The antibody Fv covered a largely helical surface of a HEPN domain-containing protein from the Patescibacteria group, a nonpolar patch bordered by loops and charged side chains.

Target sequence: MPYKDKSADWLFFAESDLKTAKAAFKEKIYHIVCFHCHQTMEKSFKAVLARHQRQIPKIHFLAVLFASIVPLEKPKLPEEEVLFMDRFYFPTRYPDTLPGSLPEGLPDKADAAKALEIAEKTLALIKNLLAKKKL

Starting Fv: VH: EVQLVESGGGLVQPGGSLRLSCAASGFTVNDYFIHWVRQAPGKGLEWVASIYALLRVTYYADSVKGRFTISADTSKNTAYLQMNSLRAEDTAVYYCARVLYDPQSIRLDYWGQGTLVTVSS VL: DIQMTQSPSSLSASVGDRVTITCRASQSISNLFAWYQQKPGKAPKLLIYSASTLASGVPSRFSGSRSGTDFTLTISSLQPEDFATYYCQQLSLTLRATFGQGTKVEIK

Backbone model:
Amino acid sequence: MPYKDKSADWLFFAESDLKTAKAAFKEKIYHIVCFHCHQTMEKSFKAVLARHQRQIPKIHFLAVLFASIVPLEKPKLPEEEVLFMDRFYFPTRYPDTLPGSLPEGLPDKADAAKALEIAEKTLALIKNLLAKKKL
Amino acid sequence: EVQLVESGGGLVQPGGSLRLSCAASGFTVNDYFIHWVRQAPGKGLEWVASIYALLRVTYYADSVKGRFTISADTSKNTAYLQMNSLRAEDTAVYYCARVLYDPQSIRLDYWGQGTLVTVSS
Amino acid sequence: DIQMTQSPSSLSASVGDRVTITCRASQSISNLFAWYQQKPGKAPKLLIYSASTLASGVPSRFSGSRSGTDFTLTISSLQPEDFATYYCQQLSLTLRATFGQGTKVEIK
Repeated sequence: MPYKDKSADWLFFAESDLKTAKAAFKEKIYHIVCFHCHQTMEKSFKAVLARHQRQIPKIHFLAVLFASIVPLEKPKLPEEEVLFMDRFYFPTRYPDTLPGSLPEGLPDKADAAKALEIAEKTLALIKNLLAKKKL
Repeated sequence: EVQLVESGGGLVQPGGSLRLSCAASGFTVNDYFIHWVRQAPGKGLEWVASIYALLRVTYYADSVKGRFTISADTSKNTAYLQMNSLRAEDTAVYYCARVLYDPQSIRLDYWGQGTLVTVSS
Repeated sequence: DIQMTQSPSSLSASVGDRVTITCRASQSISNLFAWYQQKPGKAPKLLIYSASTLASGVPSRFSGSRSGTDFTLTISSLQPEDFATYYCQQLSLTLRATFGQGTKVEIK
């Protein structure tokens, strides 16, 4: 049976996260903005793995996902931006931690604005990469 | 206890081949990147190759690309470095090291003892 | 293509001295930066990661700092067991790694 490319599904969910982040920004709920920006980047990277028929890991660390996709598509994304966004993920093993929070508290408007810029750039970059035929 | 043990080093002629092993214990090799780092006699450290076996991710230094192949056998909890077309400049002690990821860092936290590869006529 | 220029290449110091080793990156890099200690005949040992975080079991006399592209390892009071060669390392998310050429610390 031919492999079904699920990259479009991952991009759809990534875009849903980005829209949610933008709505949360209007409502000044900055930790929710940062969480959904992280999810936008995570799902964008998983779309690359899906396009290349790779196992989709239950890993949420953007640094590991980024290392896994660079050989496949070589995204032009500064490593500092991946590391910045990775700060906003707290695994379920930290039940007292709010989604999108930092170790020292909640992110501010500047953090949220930067997270939105990075997430929007990342989603656009990955959509463009996956729209091209890979030859 | 986390431990890595290299083996398979020895004397080989130029153009020859050798396979190094990195046996891991105290952790699952599939869950980490494993690096090979070499040190020529009297010289500094040089990264050679990396593998993340779970996702079949490999990286190679330009000096070894096309000649060396890194792999892993998860059933034996062991990483391998297949070295082909060996040259005199490949003479070194070869270390394997574990790469630890956490949300804010990447680091080589455990190293093996090294295995010596000598490429000489 | 990041180069790490480590200085000095060697130094001699007395027990109790403050020792400083510097590593400069050829371009801006992330905070994925580490220091390693290597004693003769032994594998390298991680001292500091993320430029300034002390690894488990490393004595508090070791510290790391960063200013732009300059990274510094400091030993506040040199001990006889600190005779070793020290290497800086940057690590990219693509897991390409670059080591400095090393600094040999000799105890008098």

Residues are numbered sequentially along each chain. All structures and binding outcomes here were computed, with no experimental measurement behind them. Each mutant was built on and compared with the template, the best design up to that point.

The mutant combining heavy-chain Y52R+L54P with light-chain L93R was predicted to perform far worse than the template. It had no reliable docked position. Heavy-chain Tyr52 had rested on target Ile59 and Val64, and light-chain Leu93 against target Ala63, Phe66, Glu79, Val82 and Leu83. Arginines probably suited these mostly nonpolar sites poorly, though no single substitution could be blamed.

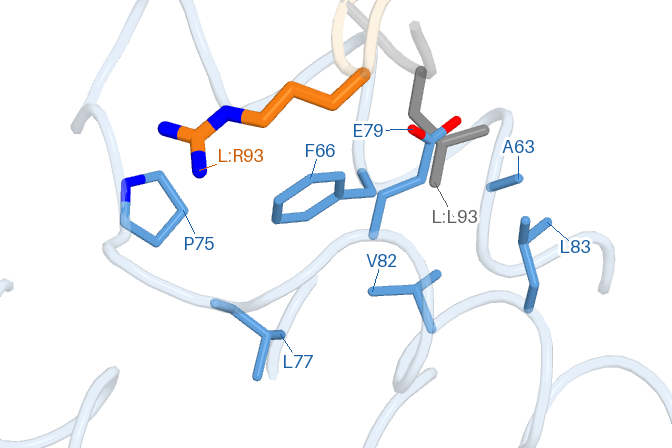
Light-chain L93R near target Ala63, Phe66, Glu79, Val82 and Leu83, with the old side chain gray, the new one orange and the target blue. Throughout, dashed lines are the polar contacts of just the one model drawn; a bond that most other predictions lack is treated as absent in the text.

Heavy-chain R56K+V57D+Y101V was expected to bind far less avidly than the template, and again could not be placed with confidence. Lysine kept a positive charge where the template's lay near target Arg54, aspartate replaced a valine that had touched target Ser68, and valine shortened the side chain covering target Ala63 and Val64. Their effects could not be separated.

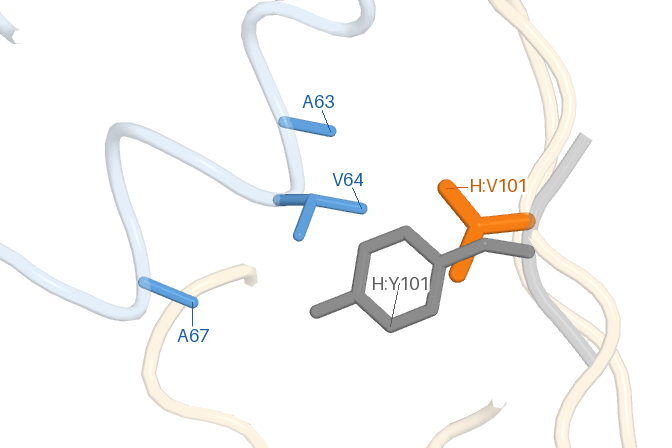
Heavy-chain Y101V with target Ala63, Val64 and Ala67.

With heavy-chain R56L+Y59F and light-chain L93I, the modelled interaction was disfavoured. Leucine removed the like charge beside target Arg54, and isoleucine kept the contacts of light-chain Leu93. Phenylalanine still met target Pro71 but lacked the hydroxyl to hydrogen-bond with the backbone of target Ala67, a plausible but unisolated cost.

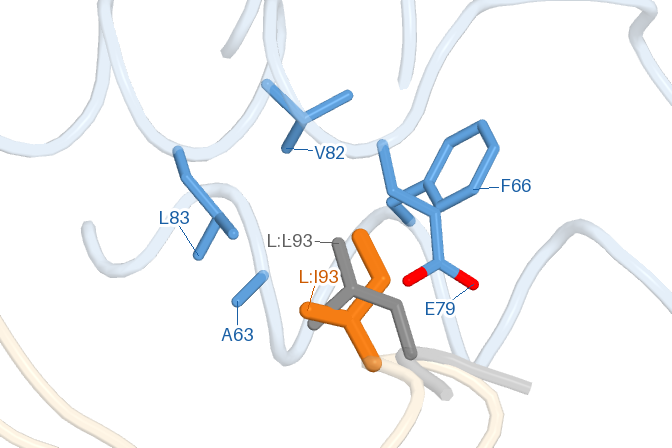
Light-chain L93I among target Ala63, Phe66, Glu79, Val82 and Leu83.

Introducing heavy-chain P103Y left predicted binding essentially unchanged. The proline had lain against target Phe61, whereas tyrosine reached target Phe90 and Pro103, apparently trading one nonpolar contact for another.

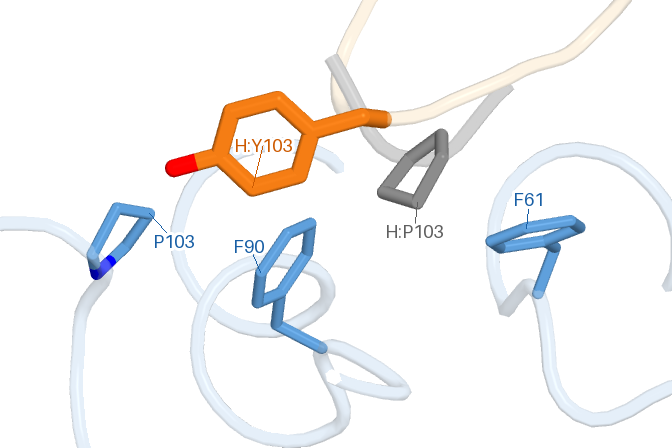
Heavy-chain P103Y with target Phe61, Phe90 and Pro103.

Heavy-chain L54F performed on par with the template in the prediction. Leucine had only grazed target Ile59. The ring settled against target Gln55 and Pro57, and neighbouring heavy-chain Leu55 reached target Leu49, without evident benefit.

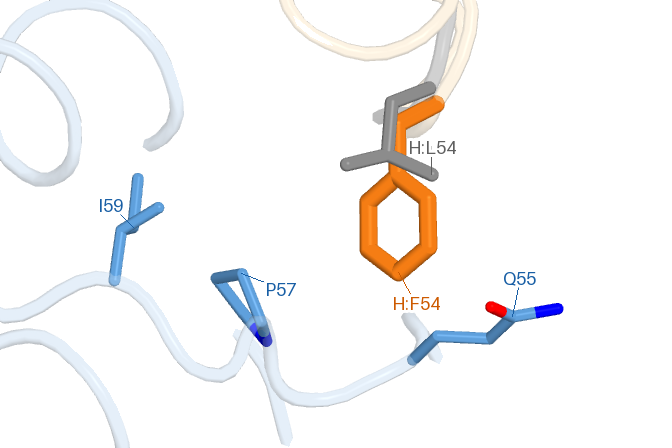
Heavy-chain L54F with target Gln55, Pro57 and Ile59.

Heavy-chain Y59R was predicted to bind less avidly than the template. Arginine kept the contact with target Pro71 but lost the hydrogen bond to the target Ala67 backbone, while heavy-chain Phe33 picked up target Val64. Phenylalanine had lost the same bond, which suggested that the tyrosine hydroxyl mattered.

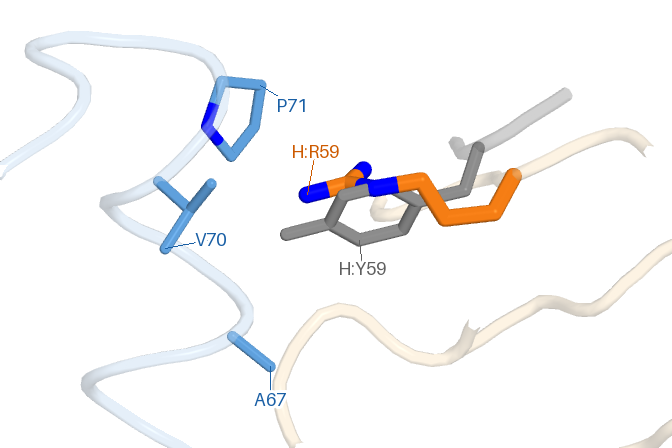
Heavy-chain Y59R with target Ala67, Val70 and Pro71.

Under light-chain N31I, the computed interaction was essentially unaffected. Asparagine had merely brushed target Glu80 and isoleucine made no lasting contact, so little seemed to be at stake.

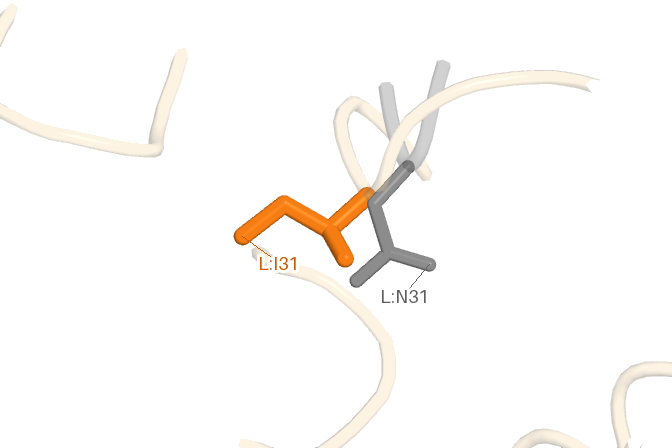
Light-chain N31I, with no target residue near enough to draw.

When light-chain S30N was introduced, predicted binding improved, and this mutant became the template. Serine had rested against target Glu80. The longer asparagine hydrogen-bonded to target Glu79 and touched Leu83, so a neutral amide seemed to suit this boundary between acidic and nonpolar surface. Only the Leu83 contact persisted in later templates.

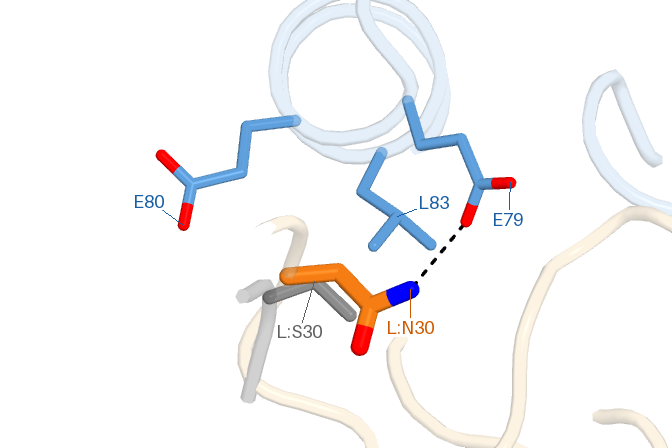
Light-chain S30N with target Glu79, Glu80 and Leu83.

Light-chain L93F was predicted to perform worse than the template. Leucine had filled the hollow around target Ala63, Phe66, Val82 and Leu83, its backbone hydrogen-bonded to target Glu79. The Fv shifted, leaving the ring against target Phe61, Asp86 and Arg87, and heavy-chain contacts with target Ala63, Val64 and Pro71 disappeared. The ring was perhaps harder to accommodate in the hollow.

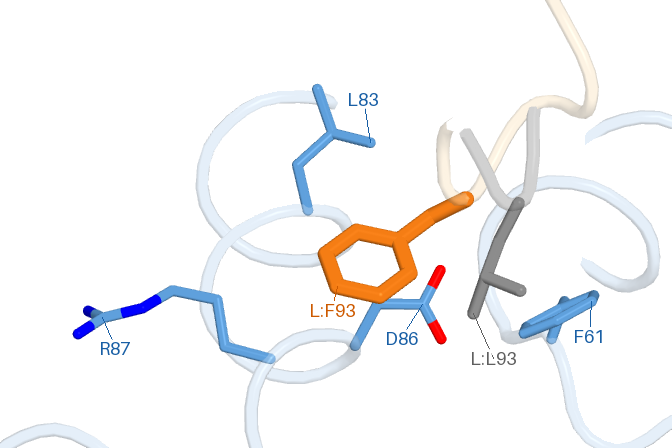
Light-chain L93F with target Phe61, Leu83, Asp86 and Arg87, the old binder overlaid on the new pose.

Heavy-chain L55V was expected to bind more avidly than the template and was carried forward. Valine gave up target Ser68 for Leu49, kept Pro57, and showed the backbone hydrogen bond to target Arg54 seen in the starting design. Heavy-chain Tyr52 moved from target Ile59 to Pro57, and heavy-chain Leu54 gained target Gln55 and Pro57. The smaller side chain may have let the whole CDR-H2 loop sit more snugly.

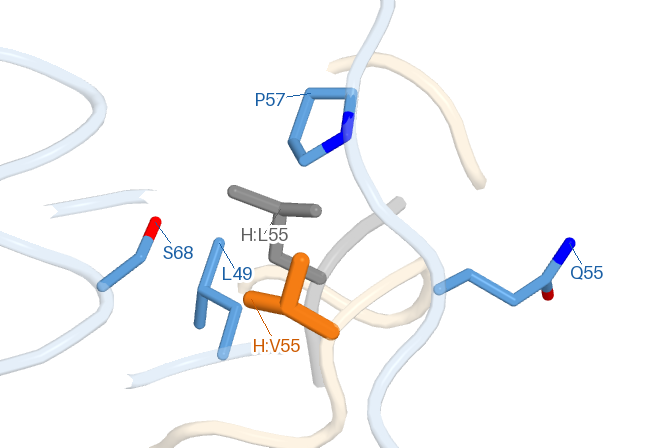
Heavy-chain L55V with target Leu49, Gln55, Pro57 and Ser68.

Under light-chain N30D, the modelled interaction was strongly disfavoured. The Fv docked differently, with aspartate against target Pro103 where asparagine had met target Leu83. Since the two side chains are nearly the same shape, repulsion from target Glu79 and Glu80 was the likely cause.

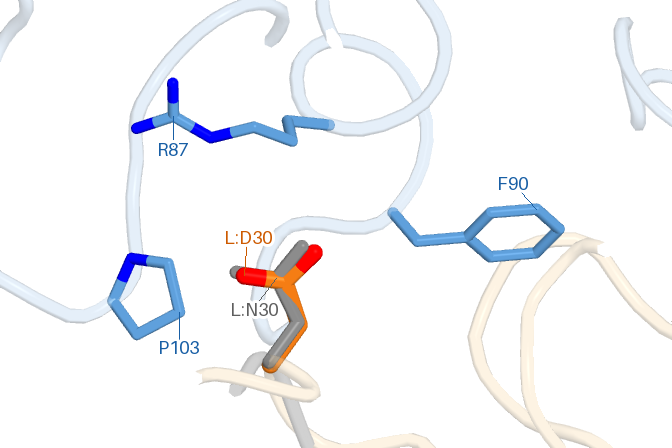
Light-chain N30D with target Arg87, Phe90 and Pro103, the old binder overlaid on the new pose.

When heavy-chain D102S+P103Y and light-chain S92R were introduced together, predicted binding improved, giving a new template. In place of the proline's contact with target Phe61, tyrosine hydrogen-bonded to the backbone of target Arg87 and lay against that residue, Tyr89, Phe90, Pro91 and Pro103. Light-chain Arg92 formed a salt bridge with target Glu79, which serine had scarcely reached. Heavy-chain Ser102, like the aspartate before it, only skimmed target Phe61, and heavy-chain Val57 moved from target Pro71 to Leu72. P103Y alone had been neutral on an earlier template, so the gain could be assigned only to the combination.

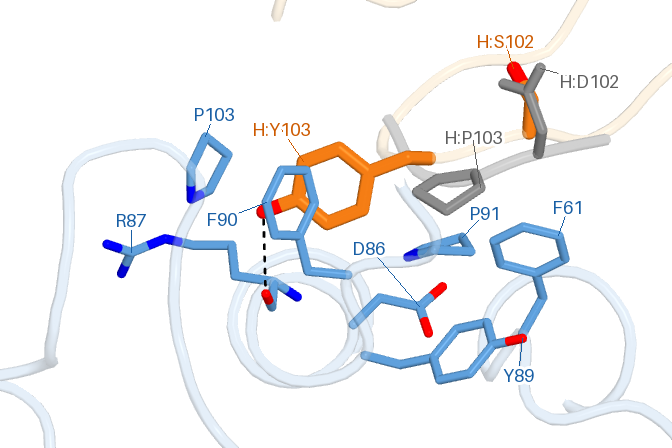
Heavy-chain D102S+P103Y with target Phe61, Arg87, Tyr89, Phe90, Pro91 and Pro103.

Heavy-chain F33W+Y59F+Y101G was predicted to perform far worse than the template, and no dependable complex emerged. The substitutions enlarged the ring over target Ala67, removed the hydroxyl bonded to its backbone, and stripped away the side chain covering target Ala63 and Val64. Any of these could have contributed.

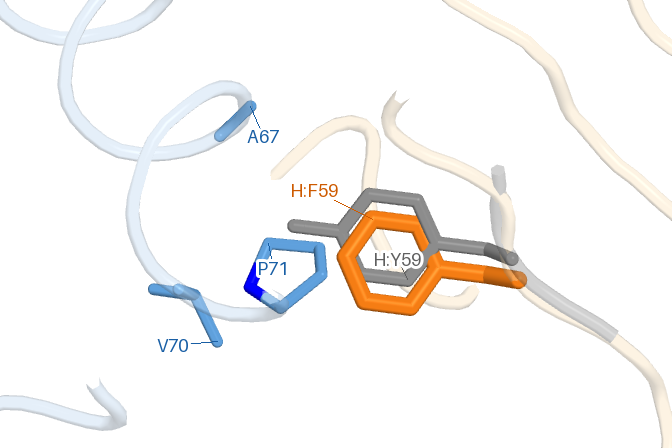
Heavy-chain Y59F with target Ala67, Val70 and Pro71, the mutant overlaid on the template's pose.

Heavy-chain F33M was expected to bind far less avidly than the template. Phenylalanine had sat on target Ala67, whereas methionine made only glancing contact with it and Val64. Heavy-chain Val57 also lost target Leu72, and heavy-chain Tyr103 lost target Tyr89 and Pro103. The rigid ring probably braced the surrounding loops in a way that a flexible chain could not.

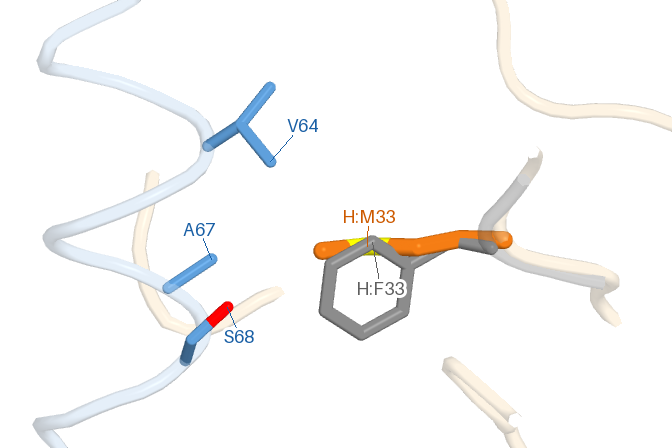
Heavy-chain F33M with target Val64, Ala67 and Ser68.

With light-chain L93V, the computed interaction was strongly disfavoured. Of the leucine's partners, valine kept only target Ala63. The Fv shifted, and heavy-chain Tyr103 lost its hydrogen bond to target Arg87. Valine was presumably too short to fill the hollow, whose contacts isoleucine had preserved.

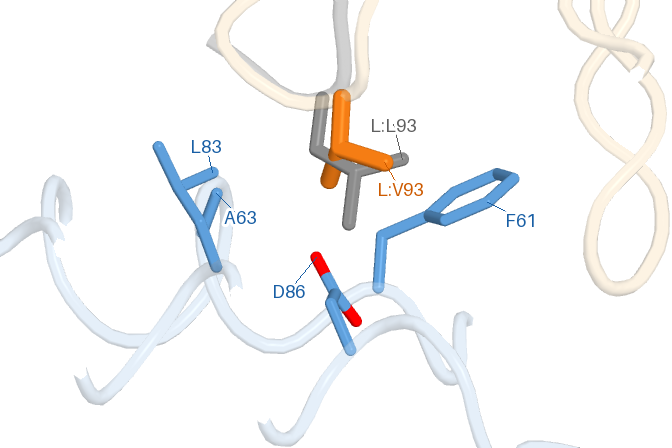
Light-chain L93V with target Phe61, Ala63, Leu83 and Asp86, the old binder overlaid on the new pose.

When heavy-chain Y103R and light-chain N30W+L93F were introduced, predicted binding was greatly weakened. Arginine kept the backbone hydrogen bond to target Arg87 but lost the packing against it, Phe90 and Pro91. Tryptophan touched target Glu80 and Leu83, and phenylalanine this time retained the leucine's contacts, so it could enter the hollow. Lost aromatic packing and a positive charge near target Arg87 may have hurt, but the contacts did not clearly explain so large a drop.

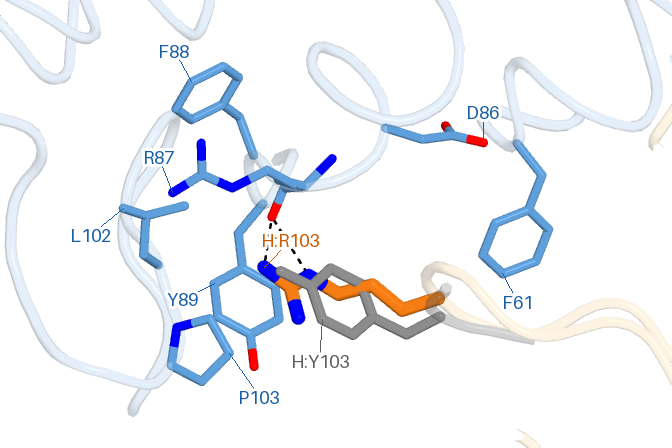
Heavy-chain Y103R with target Phe61, Arg87, Tyr89 and Pro103.

The best design overall carried heavy-chain L55V+D102S+P103Y and light-chain S30N+S92R. It was predicted to bind far better than the starting Fv, with a confidently modelled interface.

Final Fv: VH: EVQLVESGGGLVQPGGSLRLSCAASGFTVNDYFIHWVRQAPGKGLEWVASIYALVRVTYYADSVKGRFTISADTSKNTAYLQMNSLRAEDTAVYYCARVLYSYQSIRLDYWGQGTLVTVSS VL: DIQMTQSPSSLSASVGDRVTITCRASQSINNLFAWYQQKPGKAPKLLIYSASTLASGVPSRFSGSRSGTDFTLTISSLQPEDFATYYCQQLRLTLRATFGQGTKVEIK

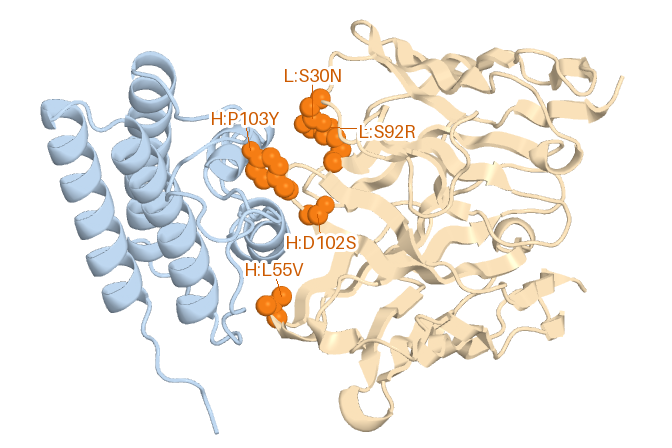
The final complex, with the target pale blue, the binder pale orange and the side chains that differ from the start as orange spheres.

The predictions favoured a close nonpolar fit at the centre of this surface, with light-chain Leu93 in the hollow by target Phe66, heavy-chain Phe33 over target Ala67, and heavy-chain Tyr59 bonded to that alanine's backbone. Heavy-chain Tyr52 and Tyr101 covered target Val64, though neither was tested alone. At the edges, the models preferred a compact valine at heavy-chain 55 and a neutral amide at light-chain 30. As a set, they also favoured serine at heavy-chain 102, tyrosine at heavy-chain 103 against the loop around target Phe90, and arginine at light-chain 92 paired with target Glu79. Heavy-chain 54 and light-chain 31 each tolerated the single substitution tested there. The predictions argued against resizing light-chain Leu93, removing the ring at heavy-chain 33 or the hydroxyl at heavy-chain 59, and placing negative charge beside target Glu79 and Glu80.